# Nanobody substitutions against a Pseudomonas NIPSNAP domain-containing protein

Target, a NIPSNAP domain-containing protein from Pseudomonas: MITCHVRYVIDPYQLPAFENYSRQWIRVVTRMGGNHHGYFLPAEGANNIAYCLFSFSNLADYERYRSEAEVDPECVELVTQASEQKFILSYERSFLRPVLV

Starting nanobody, numbered sequentially along the chain: QVQLVESGGGSVQAGGSLRLSCAASGTTLNRYDWGWFRQAPGKEREGVAALLNFFDWSYYADSVKGRFTVSLDNAKNTVYLQMNSLKPEDTALYYCAAGKVPLKQLLRPDKYDYWGQGTQVTVSA

All structures and binding effects here are computed predictions, with nothing measured.

## Step 1: W57V/P102S

In the binder's CDR2, W57 lies against the target's helical residues A69, E70, C75, V76 and V79, while P102 in CDR3 meets target E84. The calculation strongly disfavors the pair, yielding no reliable complex. Valine probably covers too little of the tryptophan's patch, though P102S may also contribute.

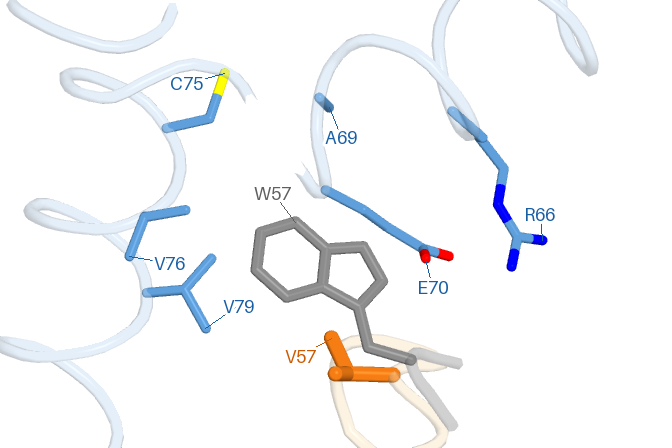
W57V overlaid on the earlier pose near target A69, E70 and V76, with the old side chain gray, the new one orange and target residues blue. Here and below, any dashes link polar atoms that lie close in one sampled model; the text counts only contacts that most of the models share.

## Step 2: N53M

N53 in CDR2 hydrogen-bonds to target strand residue Y91 through both backbone and side chain. Methionine is disfavored. Only the backbone bond survives, and binder D56 loses its salt bridge to target R66. These polar losses may explain the result.

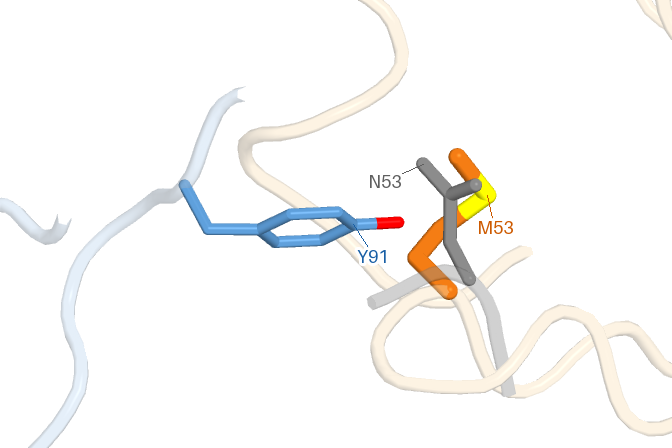
N53M beside target Y91.

## Step 3: N30Y/F54W/K100I

N30 in CDR1 touches target Y91 and bonds to its backbone. Binder F54 contacts target V6, Y8, I88 and Y91, with a backbone bond to R93. Binder K100 rests on target K86 and bonds to the I88 backbone. This combination is heavily disfavored, and its placement is uncertain. Larger rings may crowd the strand, and isoleucine lacks lysine's side-chain donor, but these effects cannot be separated.

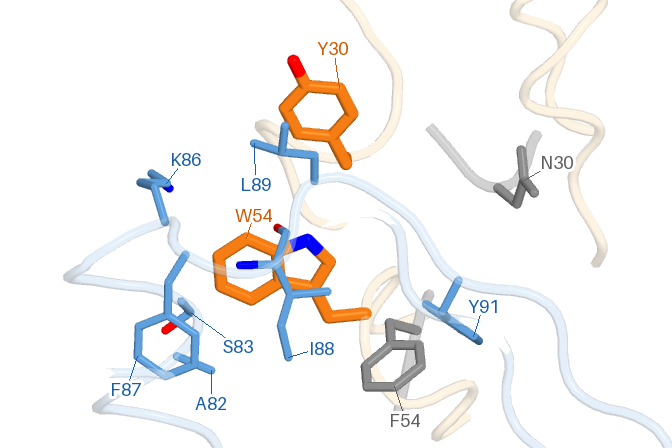
F54W and N30Y near target I88, L89 and Y91.

## Step 4: D56N/V101S

Binder D56 holds target R66 through a salt bridge, a backbone hydrogen bond and side-chain packing; binder V101 only grazes target S83. The calculation disfavors the change. N56 merely brushes target R66 and E70, while S101 stays as peripheral as valine. Losing the negative charge is the likelier cause.

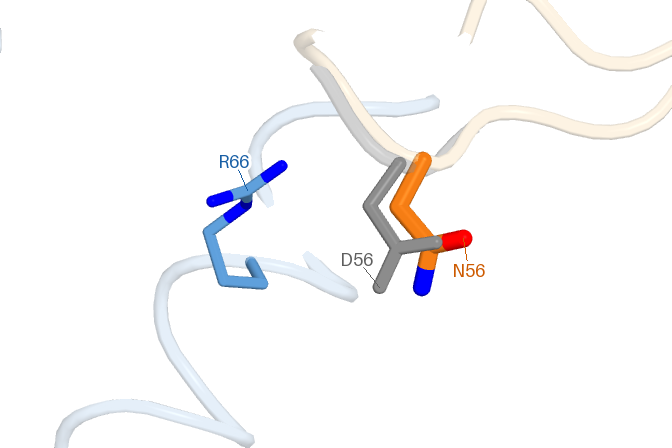
D56N beside target R66.

## Step 5: N30W

This substitution replaces the small amide that bonds to the backbone of target Y91. It is strongly disfavored by itself, leaving no dependable binding geometry. An indole is probably too bulky to take over that close polar contact.

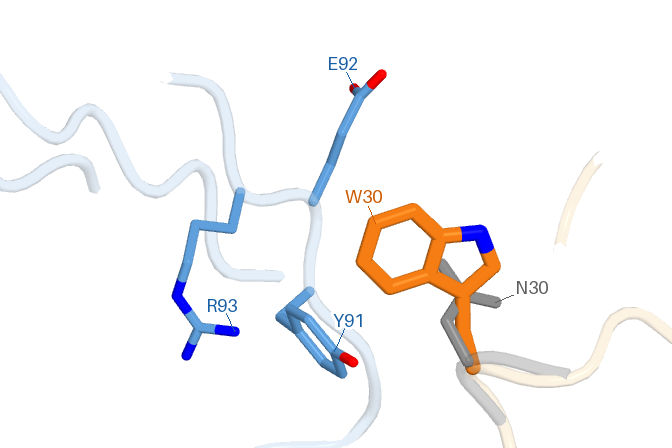
N30W overlaid on the earlier pose near target Y91, E92 and R93.

## Step 6: W57T/K100V/L103N

Binder W57 covers the target patch around V76, and K100 reaches target K86 and I88. Binder L103 leans on target T80 and makes a backbone bond to S83. The trio is sharply disfavored, with no credible complex. Shorter or more polar side chains plausibly give up too much buried surface.

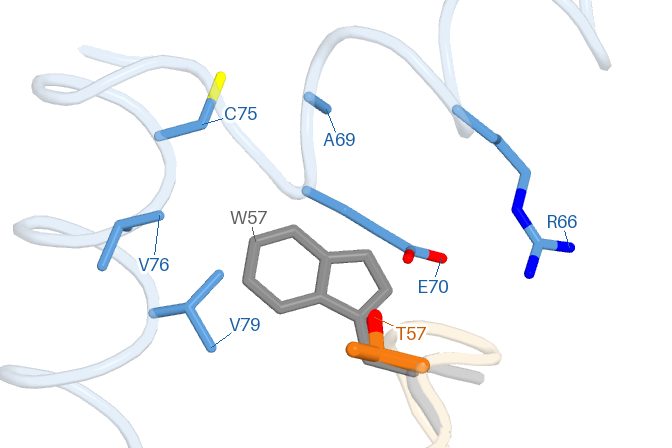
W57T overlaid on the earlier pose near target A69, C75, V76 and V79.

## Step 7: F54E/D56Y

Binder F54 sits among target V6, Y8, I88 and Y91, and D56 pairs with target R66. The calculation strongly disfavors these substitutions and cannot place the nanobody reliably. Putting a charge in nonpolar surroundings while removing one beside arginine could be costly at both sites.

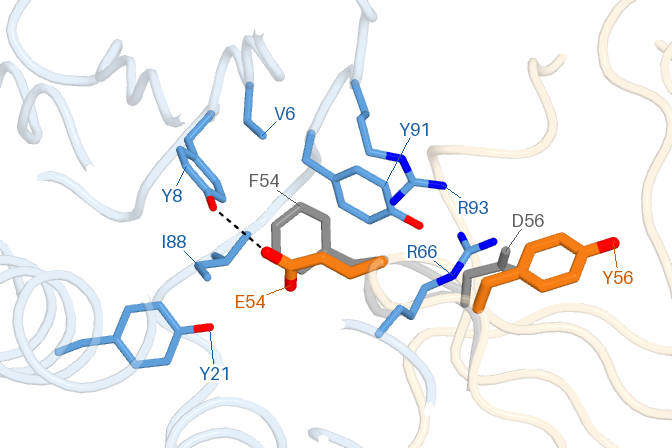
F54E and D56Y near target Y8, R66, I88 and Y91.

## Step 8: F54V/K100R/K104R

Alongside binder F54 at target I88 and Y91, and K100 at target K86 and I88, this step alters K104, which just skims target T80. The set is favored and becomes the working design.

V54 gives up target V6 and Y8 but keeps I88, Y91 and the R93 bond. R100 adds hydrogen bonds with target K86, while R104 settles against T80 and forms a salt bridge with E77. Arginine's reach and multiple donors may help, although no substitution is isolated.

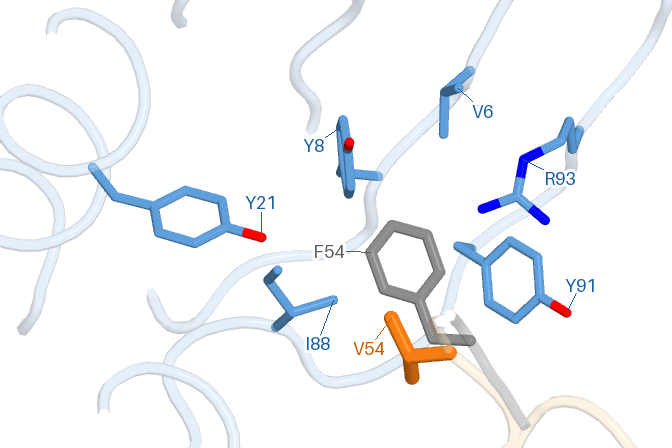
F54V among target V6, Y8, I88 and Y91.

## Step 9: N30S/L103V

Binder N30 still bonds to target Y91, and L103 contacts target T80 and S83. Shortening both is disfavored. S30 loses Y91 and only brushes target L89 and S90, whereas V103 keeps leucine's contacts and adds packing against S83. Serine may be too short for the backbone bond, but valine could share the cost.

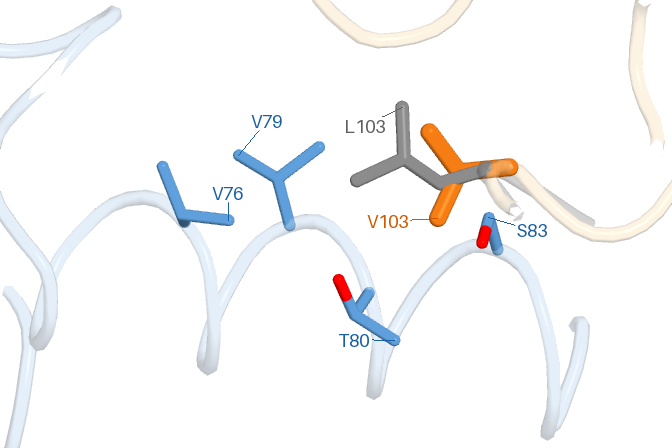
L103V near target T80 and S83.

## Step 10: N53M/L103V

Binder N53 now holds target Y91 only through a backbone bond, while L103 remains at target T80 and S83. The calculation is essentially indifferent, so the working design stays.

M53 and V103 add packing against target Y91 and S83 respectively, and binder F55 gains target W25. However, V54 loses its hold on target I88, Y91 and R93. The gains and losses may cancel.

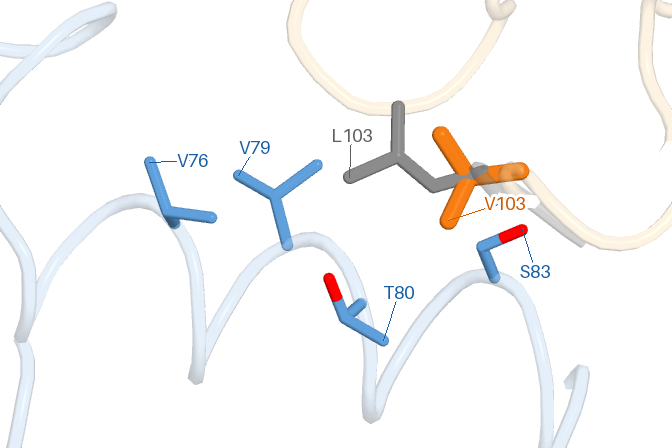
L103V beside target V79, T80 and S83.

## Step 11: L103V

Here only the leucine at target T80 and S83 changes. Valine is disfavored. Its own contacts persist, but binder V54 loses its bond to target R93, R100 its bond to the K86 backbone, and P102 its contact with E84. The shorter, beta-branched side chain may shift how the loops sit.

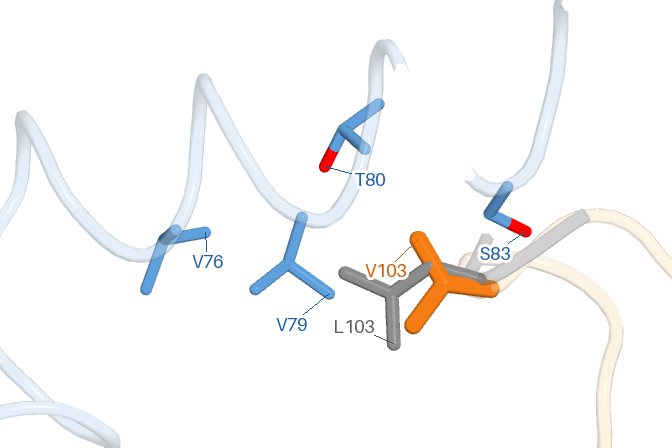
L103V near target V76, T80 and S83.

## Step 12: R100Y/P102T/R104T

In CDR3, R100 bonds to target K86 and I88, P102 touches target E84, and R104 pairs with target E77. Replacing all three is strongly disfavored, and no trustworthy complex emerges. Removing both arginines and the proline's rigidity may leave the loop poorly anchored.

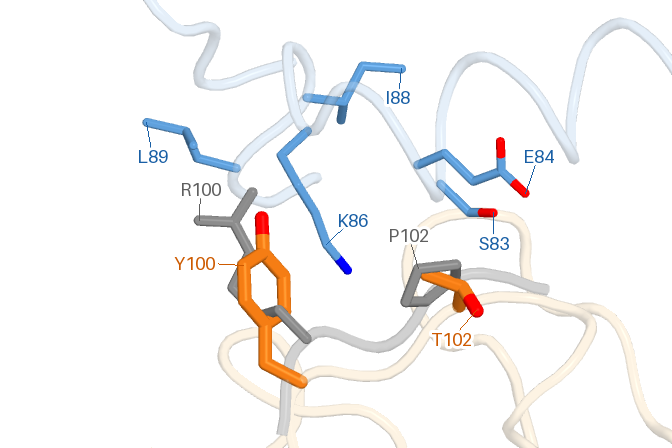
R100Y and P102T near target E84, K86 and I88.

## Step 13: N53M/F55M

Binder N53 has its backbone bond to target Y91. F55 contacts target Y21, V79 and A82, with a backbone bond to R66. The calculation favors the two methionines, which join the working design.

Both backbone bonds remain. M53 lies against target S90 and Y91, and M55 against W25 and V79, although V54 again loses its firm contacts. Flexible nonpolar chains may fit these surfaces well together. Since N53M alone was disfavored in step 2, its value appears to depend on the surrounding sequence.

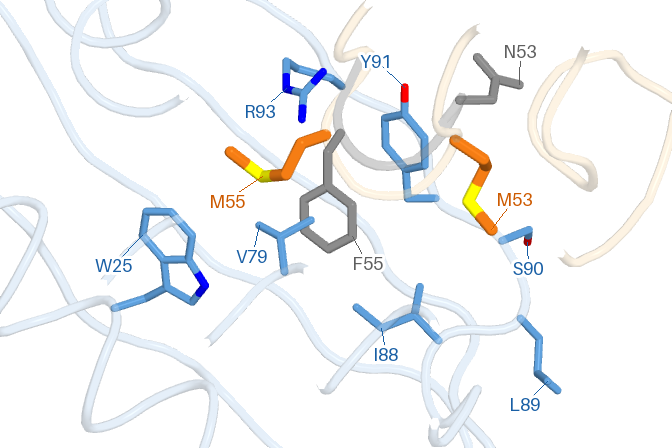
F55M and N53M near target W25, V79, S90 and Y91.

## Step 14: V54F

Between the methionines, binder V54 only skims target Y21, A82, I88 and Y91. Restoring phenylalanine is favored and carried forward.

The ring now meets target V79, A82, S83 and I88, a largely different site from its original one. The backbone bond to target R93 returns, while M55 loses its bond to R66. Phenylalanine likely fills space that valine left open in the altered loop.

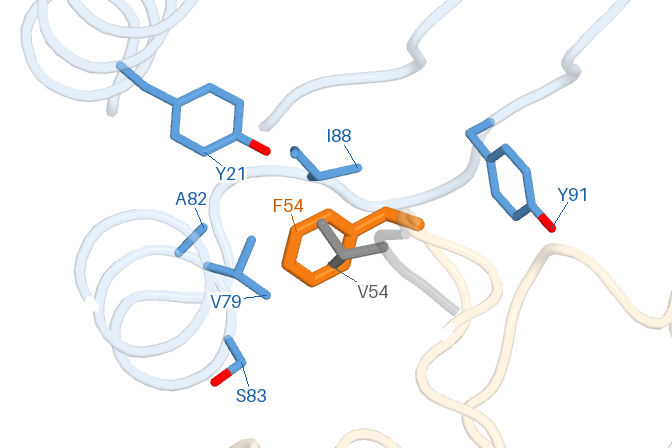
V54F among target V79, A82, S83 and I88.

## Step 15: R100Y/R104N

Binder R100 now bonds to the target K86 backbone and touches L89, while R104 only grazes target V76 and T80. The pair is disfavored. Y100 contacts target S83, K86 and I88 and bonds to the I88 backbone, but N104 has no lasting contact. The contacts do not clearly explain the decline; losing two positive charges may matter.

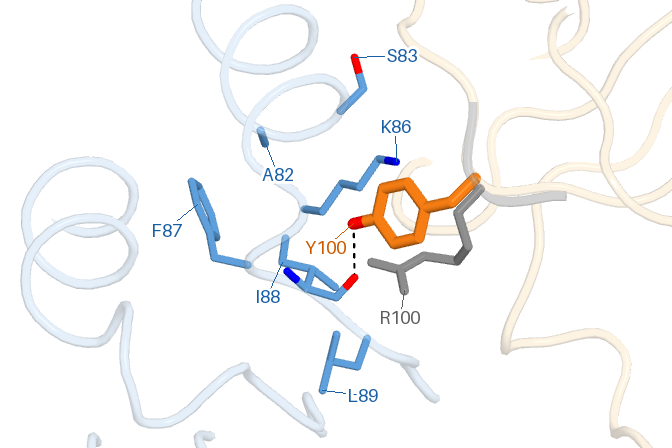
R100Y near target S83, K86, I88 and L89.

## Step 16: N30F/M53F/P102L

Binder N30 and M53 both bond to target Y91, with M53 also covering I88 and L89; P102 touches target E84. The calculation heavily disfavors this set, leaving the binding mode unresolved. A ring at position 30 may suffice, as in step 5, though the other substitutions could add strain.

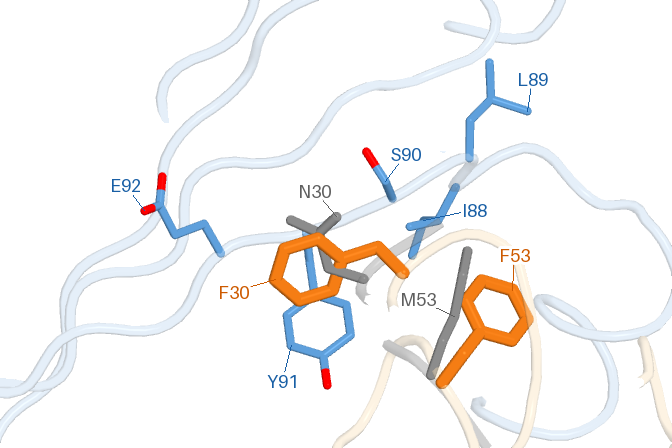
M53F and N30F along target I88 to E92.

## Step 17: M53P/D56E/L103V

Binder M53 makes its backbone bond to target Y91, and L103 sits at target T80 and S83. D56 now forms a salt bridge with target R93 and hydrogen bonds with R66 and Y91. The combination is strongly disfavored, without a convincing complex. Proline lacks a backbone NH and may distort CDR2, glutamate may overreach, and L103V was already disfavored alone.

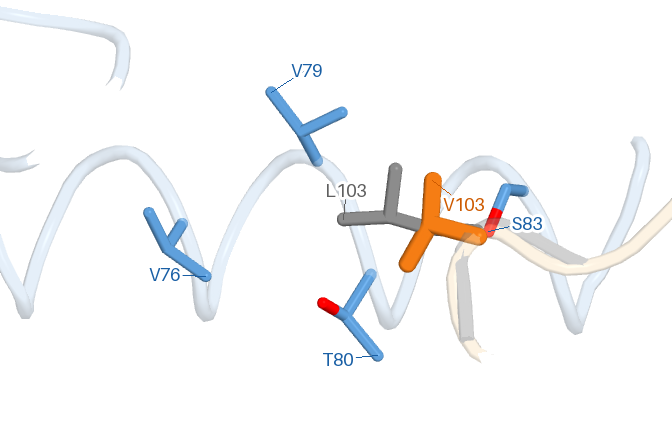
L103V overlaid on the earlier pose near target T80 and S83.

## The final design

The working design from step 14 is the best overall. It carries N53M/F55M/K100R/K104R, has a confidently modelled interface, and is strongly favored over the start by the calculation.

Final sequence: QVQLVESGGGSVQAGGSLRLSCAASGTTLNRYDWGWFRQAPGKEREGVAALLMFMDWSYYADSVKGRFTVSLDNAKNTVYLQMNSLKPEDTALYYCAAGRVPLRQLLRPDKYDYWGQGTQVTVSA

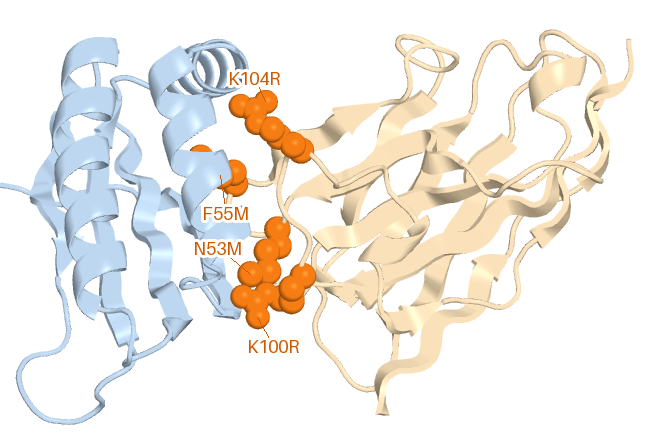
The final complex, with the target pale blue, the binder pale orange and side chains that differ from the start as orange spheres.

## What this target wants from a binder

The predictions favor a largely nonpolar CDR2 spanning the target's helices and strand. Binder M53 covers target I88, L89 and Y91, F54 fits between V79 and I88, M55 reaches W25, and W57 covers the patch around V76. The methionines are favored as a pair, with an aromatic ring between them.

Polar contacts appear to hold this surface in register: a small amide at binder position 30 for the target Y91 backbone, and aspartate at 56 for a target arginine, R66 initially and R93 finally. In CDR3, the predictions favor a long hydrogen-bond donor at 100 near target K86, proline at 102 against E84, and leucine at 103 against T80. Binder R104 is retained, but its salt bridge does not persist.

The clearest things to avoid are bulky rings at binder position 30 and valine at 103. Shrinking W57, neutralizing D56, replacing P102, or placing a charge at 54 or proline at 53 also looks unfavorable, though each was tested only alongside other substitutions.